# Nanobody design against a gammaproteobacterial Ig-like domain

The site on this Ig-like domain-containing protein from Gammaproteobacteria poses a mixed chemical problem. Its strands and loops present a small nonpolar patch among acidic side chains, basic side chains and exposed backbone. A binder must cover that surface while compensating the polar groups for the water they lose.

Target sequence: MNNHATRYGLWVLALSALSQPAQASTWQICRMDVRITEVVKRPYPQLQAQILKITPASATVECPEVGTTLTFTPETTDYQAPLPRRQWPGKGQSVRVDYRYLDGICKGDGNDYACRIKHYPLVDR

Starting nanobody (VHH) sequence: QVQLVESGGGLVQAGGSLRLSCAASGRSISTYSMAWFRQAPGKEREFVAAVRRSGSAYYADSVKGRFTISRDNAKNTVFLQMNSLKPEDTAVYYCAATPFGPGRTPDPGNTYWGQGTQVTVSS

Modelled complex:
């Protein structure tokens, strides 16, 4: 532990959580410049785009390749809500979207399973 | 852009084994999560197994301990080893690929599917 916490009794009392698995997920962010190519309809309206540029937030973030087609529902910058349809970028526009995701274990019907929570906020215009 | 072709299905007796292959083309699978799904007649397509680009694998509870998913990025191929087969495993098995998730839940528009291969397990 930092600062020789093992030599001072008061400092060692804070150690109990440090043995937790390194599996705790953190948000992964791929900043993507995309060009809108279409509005698709199934199963509900979404934007389709081609990825033109990808900037991982750190060297360990796994991102898709440039040239990949992305289908997504655009969100507000704080990713709290879908972007209203009247505010969607149009076909041919280039926009910046953060593909932000959190990998973890979800619980359903008494079973754990691997899952990804993901968001597609539009950022910087 | 990625195309997937499954093979290795067939008829096998209960307790037997089969190995499915999924050959990918058009793009390297190295940046994709890969998965197997299955659909029995009259049922919805259900998740079987997925393997992330890191090599981490996930399984439906009904197949844990019996099935093994693996990937060989150099051969651009994914495998499903199916052991201790049961009649309930009878289905068309589909390979799937996505660059946007772990592969367990299909993401319409971001998931690429193969044509499927029939597996029939008889008593």
């Amino acid at each position: 532990m930092n600062n020789h916490a093992t030599r001072y009794g008061l400092w060692v009392l804070a150690l109990s959580a440090l043995s937790q698995p390194a599996q705790a997920s953190t948000w992964q962010i791929c900043r993507m410049d995309v060009r809108i190519t279409e509005v698709v309809k199934r199963p509900y309206p979404q934007l389709q785009a081609q990825i033109l540029k990808i900037t991982p937030a750190s060297a360990t973030v796994e991102c898709p390749e440039v040239g990949t087609t992305l289908t997504f529902t655009p969100e507000t910058t704080d990713y709290q809500a879908p972007l209203p349809r009247r505010q969607w970028p149009g076909k041919g526009q280039s926009v910046r979207v953060d593909y932000r995701y959190l990998d973890g274990i979800c619980k359903g019907d008494g079973n754990d399973y691997a899952c990804r929570i993901k968001h597609y906020p539009l950022v910087d215009r | 852009q990625v195309q997937l072709v499954e093979s290795g299905g067939g008829l096998v007796q209960a307790g037997g084994s089969l190995r499915l292959s999924c050959a990918a083309s058009g793009r390297s699978i190295s940046t994709y999560s890969m998965a197997w799904f299955r659909q029995a007649p009259g049922k919805e397509r259900e998740f079987v197994a997925a393997v992330r680009r890191s090599g981490s694998a996930y399984y439906a509870d009904s197949v844990k301990g019996r099935f093994t998913i693996s990937r060989d990025n150099a051969k651009n191929t994914v495998f499903l080893q199916m052991n201790s087969l049961k009649p309930e495993d009878t289905a068309v098995y589909y390979c799937a690929a996505t660059p946007f998730g772990p592969g367990r839940t299909p993401d319409p528009g971001n998931t690429y599917w193969g044509q499927g291969t029939q597996v029939t397990v008889s008593s």

All structures and all changes in binding described here are computed predictions, and none has been checked by measurement. Residues are numbered sequentially along each chain, without an antibody numbering scheme. Each step modifies the running best, initially the starting design, and is compared with it.

Step 1. Bottom line on T31R with R104E: much poorer predicted binding. In CDR1, Thr31 rests against target Glu65, and Arg31 turns that contact into a salt bridge. In CDR3, Glu104 lies against target Ala114, whereas Arg104 meets target Tyr113. The pose shifts, costing the binder its hydrogen bond to target Gly67 and its backbone hydrogen bond and salt bridge to target Lys118. These losses probably outweigh the new charge pair.

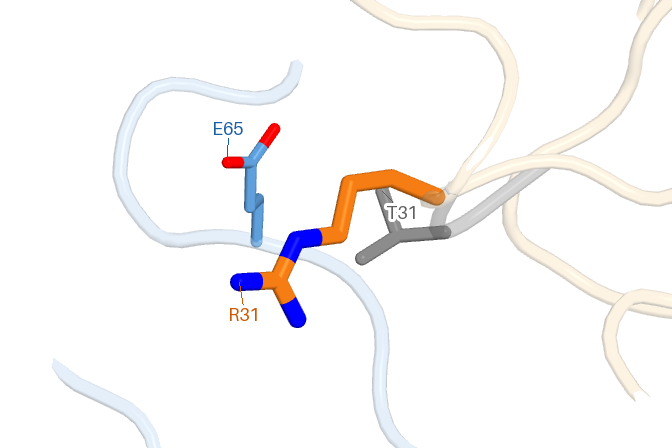
T31R beside target Glu65, with the old side chain gray, the new one orange and target residues blue. In every panel, a dashed line is a polar contact in that particular model; the text counts only contacts that most of the models share.

Step 2. F100V is likely a large setback for predicted binding. Phe100 in CDR3 covers target Ile51, Pro64, Thr68, Leu70 and Tyr99, while its backbone hydrogen-bonds to target Tyr99 and Lys118. With valine, the binder cannot be placed reliably. A short, branched side chain presumably cannot span this largely nonpolar patch.

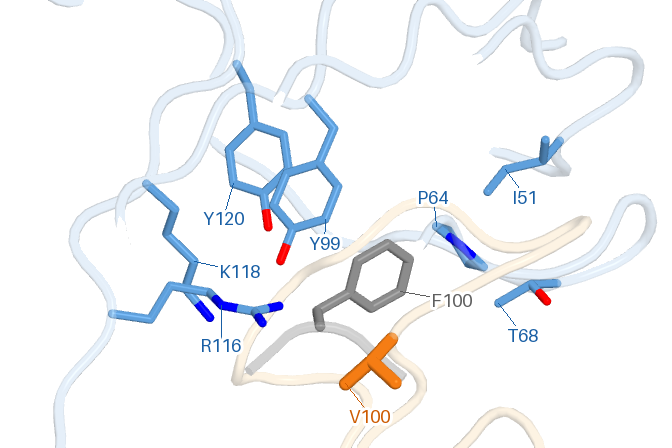
F100V overlaid on the earlier pose, among target Ile51, Pro64, Thr68 and Tyr99.

Step 3. Against the target, the variant with F100M and R104Y is predicted to perform far worse than the running best. No dependable complex emerges. Methionine is hydrophobic but lacks the flat ring that Phe100 sets against the nonpolar patch. That may matter, although replacing Arg104, which contacts target Tyr113, could also be responsible.

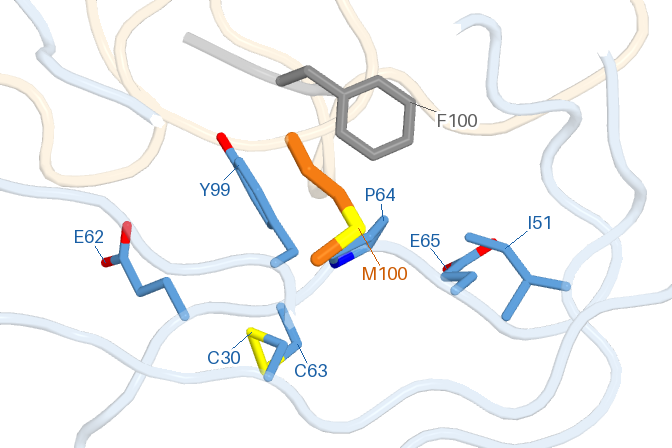
F100M overlaid on the earlier pose, near target Ile51, Pro64 and Tyr99.

Step 4. For the binder carrying G101Y, modelled association with the target is strongly disfavored relative to the running best. Gly101 only grazes target Tyr99 and Arg116, yet tyrosine here leaves the binding mode unresolved. The loop may have no room for a ring, or may need a backbone shape that glycine adopts more easily.

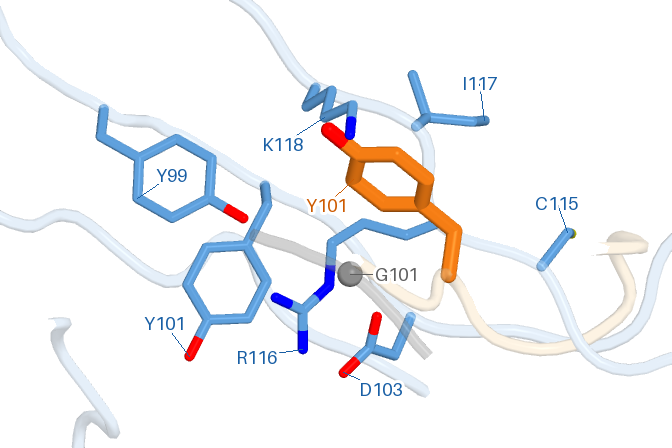
G101Y superimposed on the earlier pose, near target Tyr99, Arg116 and Lys118.

Step 5. Bottom line on P99L with Y112S: poorer predicted binding. Binder Pro99 touches target Thr68, and leucine extends that contact to Pro64 and Leu70. Ser112 gives up the faint contact of Tyr112 with target Thr69. Meanwhile, Phe100 loses target Thr68 and its backbone bond to target Lys118, and binder Pro102 loses target Arg116. Leucine may be competing for the surface that Phe100 uses, though its effect is not isolated.

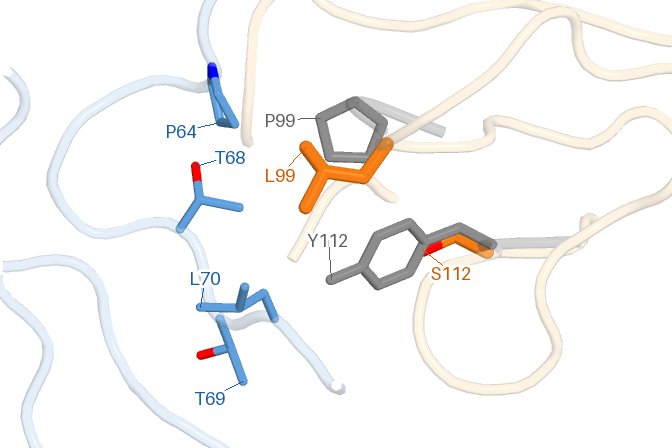
P99L and Y112S with target Pro64, Thr68, Thr69 and Leu70.

Step 6. Y112L is likely an improvement in computed binding, and it is carried forward. The old CDR3 tyrosine only brushes target Thr69, and leucine makes no lasting contact with the target. Elsewhere, binder Pro102 gains packing against target Ala114. The benefit may come indirectly from how CDR3 settles, since the contacts at position 112 do not explain it.

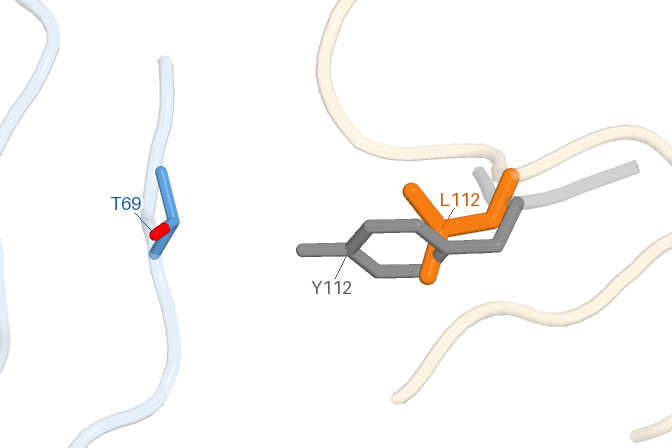
Y112L shown with target Thr69.

Step 7. Against the target, the R104Y variant is expected to perform far worse than the running best. Arg104 lies against target Tyr113, whereas tyrosine sits on target Ala114 and Cys115, the very residues with which binder Pro102 now loses contact. Binder Pro99 gains packing with target Thr68. The ring appears to displace the proline from a useful position.

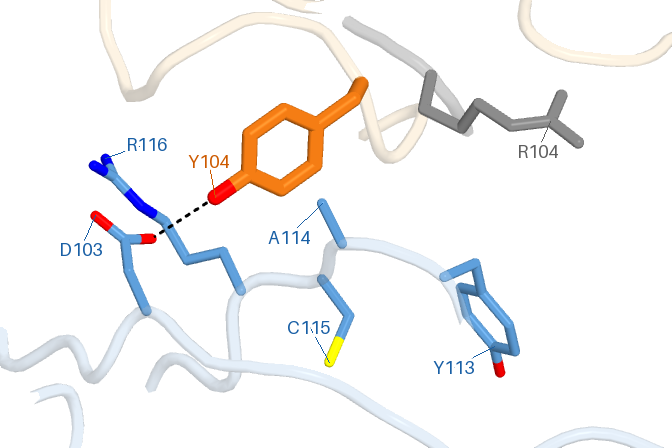
R104Y beside target Tyr113, Ala114 and Cys115.

Step 8. For the binder carrying F100H and P102Q, predicted association is heavily disfavored relative to the running best. Phe100 covers the nonpolar patch and Pro102 meets target Ala114 and Cys115, but the variant finds no convincing placement. Both replacements are more polar, and glutamine also removes the rigidity of proline. Either substitution could account for the loss.

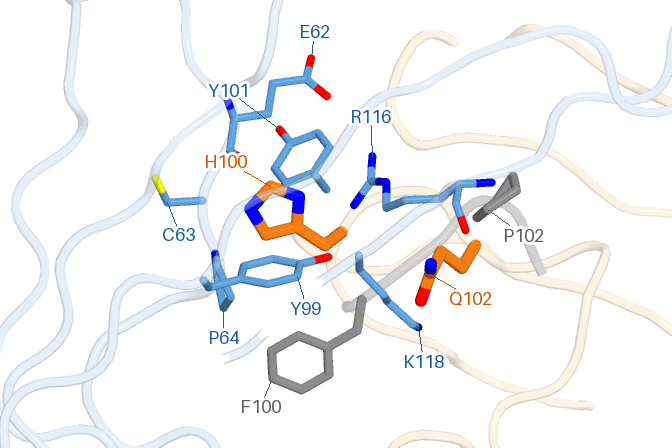
F100H and P102Q overlaid on the earlier pose, near target Pro64, Tyr99 and Arg116.

Step 9. Bottom line on Y58G with R104S: improved predicted binding, and both join the running best. In CDR2, Gly58 gives up the contact of Tyr58 with target Ala114. Ser104 keeps the packing against target Tyr113 and adds a hydrogen bond to the backbone of Ala114. A short hydroxyl side chain plausibly suits this exposed strand, but removing the tyrosine may also help.

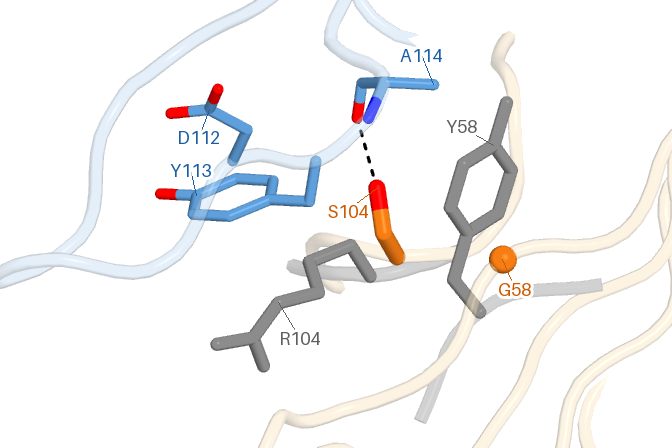
R104S and Y58G with target Asp112, Tyr113 and Ala114.

Step 10. T31L with R53K is likely a major setback for modelled binding. Leu31 touches target Glu65, as threonine does. In CDR2, Arg53 lies against target Glu62, forms a salt bridge with it and hydrogen-bonds to the backbone of target Cys63, while lysine hardly reaches either. Binder Pro99 gains target Thr68, but Phe100 loses its backbone bonds to target Tyr99 and Lys118. Charge alone seems a poor replacement for the forked guanidinium group of arginine, although Leu31 may share the blame.

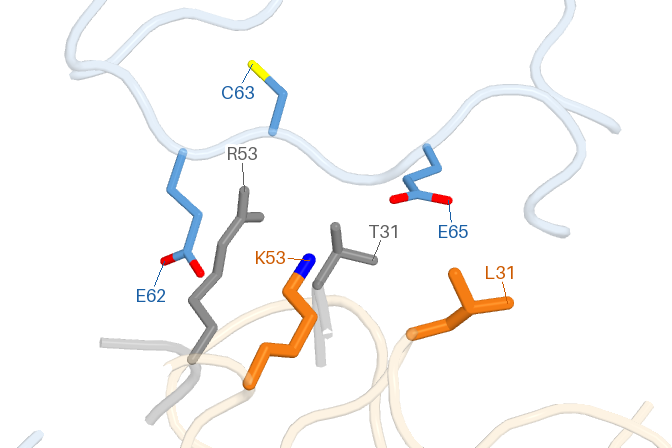
R53K and T31L with target Glu62, Cys63 and Glu65.

Step 11. Against the target, the variant with S104R and T105D is predicted to perform about on par with the running best, which stays unchanged. Arginine keeps the contact with target Tyr113 but lacks the serine's hydrogen bond to target Ala114. Asp105 skims Tyr113, where Thr105 has no steady partner, and framework Asp61 gains a hydrogen bond to target Asn111. The gains and the loss may cancel.

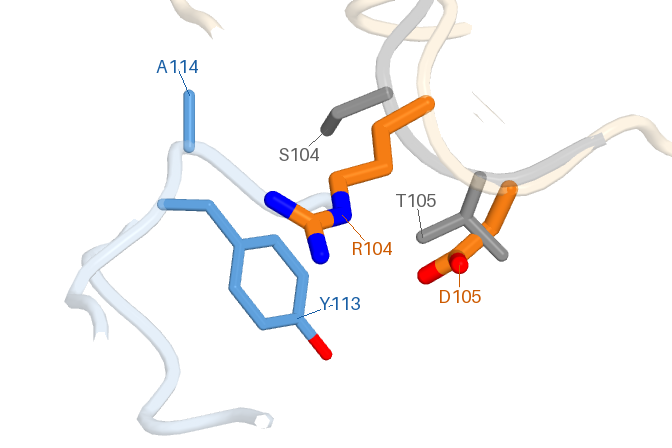
S104R and T105D beside target Tyr113 and Ala114.

Step 12. For the binder carrying F100Y and T105D, computed association is favored over the running best, and both substitutions are kept. Tyr100 retains the packing and backbone bonds of phenylalanine, and also touches target Thr69 and hydrogen-bonds to its backbone. Asp105, unlike threonine, settles against target Tyr113 and Cys115. Binder Arg53 loses its salt bridge to target Glu62. Tyrosine seems suited to a nonpolar patch with a polar rim, but the credit belongs to the pair.

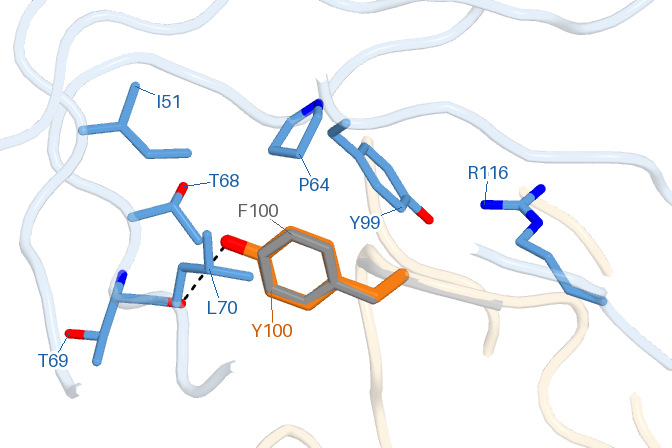
F100Y among target Pro64, Thr68, Thr69, Leu70 and Tyr99.

Step 13. Bottom line on S30D with S54K: far poorer predicted binding. Binder Ser30 and Ser54 lightly touch target Glu65 and Glu62, respectively, and the variant yields no trustworthy complex. Asp30 might be repelled by Glu65. Lys54 looks complementary to Glu62 but could crowd the neighboring binder arginines. The contacts cannot settle the cause.

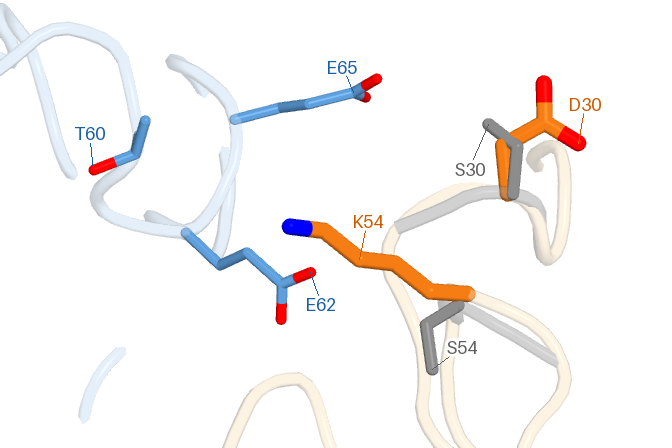
S54K and S30D superimposed on the earlier pose, near target Thr60, Glu62 and Glu65.

Step 14. Y100F with G101A is likely a setback for predicted binding. Phenylalanine picks up target Ile51 but loses the packing and hydrogen bond at target Thr69. Ala101 grazes target Arg116 and Lys118, where glycine grazes Tyr99 and Arg116. New contacts from binder Pro102 and Asp105 to Arg116 apparently fail to compensate. This fits a useful role for the tyrosine hydroxyl, though the added methyl of alanine may carry its own cost.

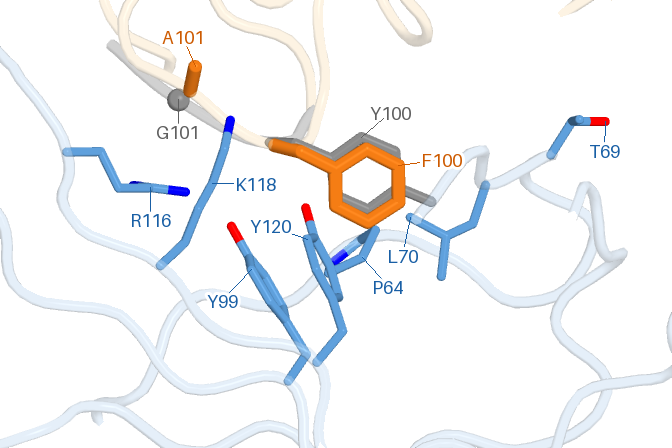
Y100F and G101A with target Thr69, Tyr99, Arg116 and Lys118.

Step 15. Against the target, the N110S variant is expected to perform much worse than the running best. Asn110 in CDR3 rests on target Thr71 and hydrogen-bonds to its backbone. With serine, the placement of the binder becomes uncertain. Serine can also form hydrogen bonds, but it is probably too short to reproduce this one.

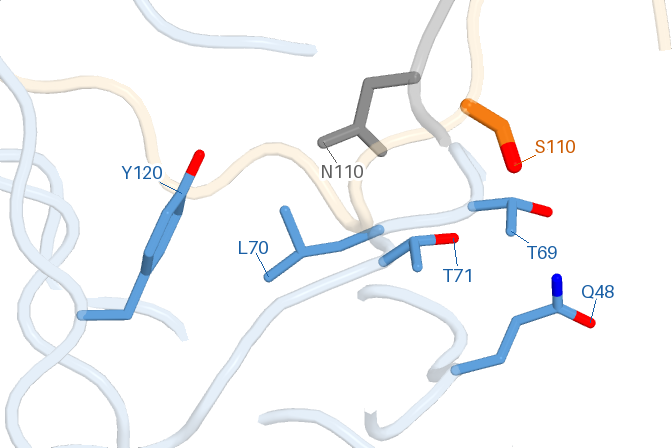
N110S overlaid on the earlier pose, near target Thr69, Leu70 and Thr71.

Step 16. For the binder carrying R53N, modelled association is sharply disfavored relative to the running best. Even without its salt bridge, Arg53 lies along target Glu62 and bonds to the backbone of target Cys63. Asparagine gives no reliable bound structure. This single substitution suggests, in line with the lysine variant, that the reach and hydrogen-bonding geometry of arginine matter here.

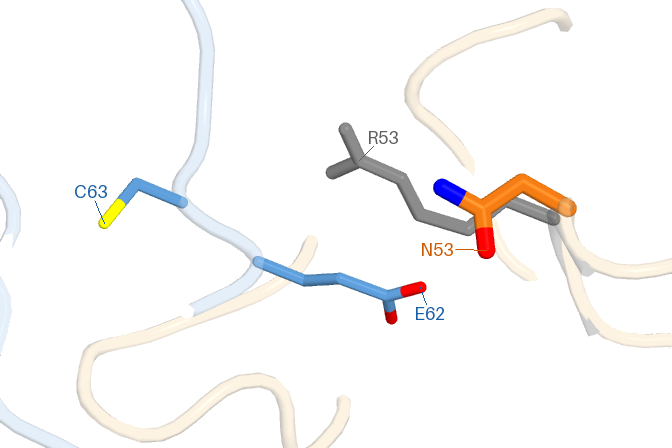
R53N superimposed on the earlier pose, beside target Glu62 and Cys63.

Step 17. Bottom line on S54A with G101S: much poorer predicted binding. Ser54 makes only glancing contact with target Glu62, as Gly101 does with target Tyr99 and Arg116, yet the variant has no well-defined binding mode. Every variant that replaces Gly101 fares worse, which hints at a need for glycine, but a cost from S54A cannot be excluded.

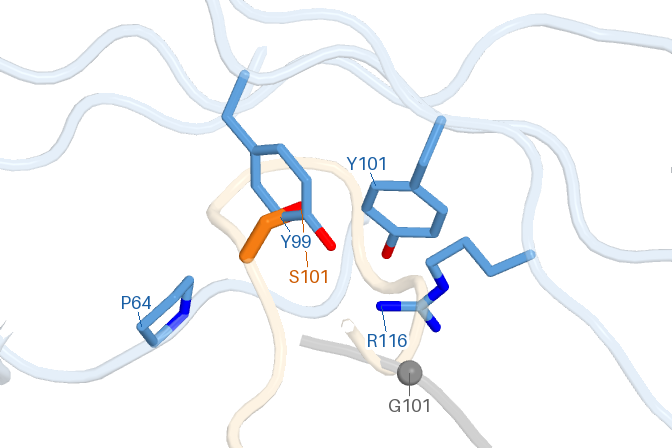
G101S overlaid on the earlier pose, near target Pro64, Tyr99 and Arg116.

The best design overall comes from step 12. It carries Y58G, F100Y, R104S, T105D and Y112L, has a confidently modelled interface, and is predicted to bind far better than the starting nanobody.

Final sequence: QVQLVESGGGLVQAGGSLRLSCAASGRSISTYSMAWFRQAPGKEREFVAAVRRSGSAGYADSVKGRFTISRDNAKNTVFLQMNSLKPEDTAVYYCAATPYGPGSDPDPGNTLWGQGTQVTVSS

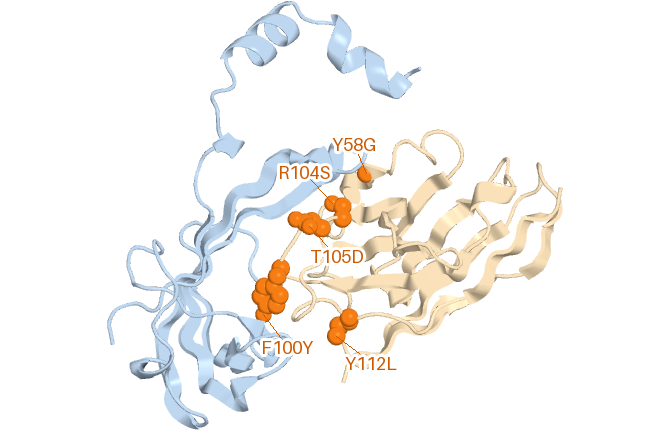
The whole final complex, with the target pale blue, the binder pale orange and side chains that differ from the start as orange spheres.

The predictions favor an interface centered on CDR3, with an aromatic ring at binder position 100 covering target Pro64, Thr68, Leu70 and Tyr99. The best design uses tyrosine, which also bonds to the backbone of target Thr69. Beside it, the predictions favor keeping binder Gly101 and leaving Pro102 against target Ala114 and Cys115.

Around that center, the favored designs satisfy the target's exposed backbone with polar side chains of suitable length: binder Arg53 reaches target Cys63, Asn110 reaches target Thr71, and Ser104 reaches target Ala114. Leu112 helps the binder without steady target contact, while Gly58, Tyr100, Ser104 and Asp105 are supported only through paired substitutions. Salt bridges from binder Arg52 to target Asp103 and from binder Asp107 to target Lys118 appear in both the starting and final models, though neither is tested directly.

The predictions argue against small or nonaromatic residues at binder position 100, tyrosine at 101 or 104, and shorter side chains at 53 or 110. They also give little support to adding positive charge simply because a target glutamate is near. Above all, they disfavor variants that gain a local contact while losing the backbone hydrogen bonds at binder position 100.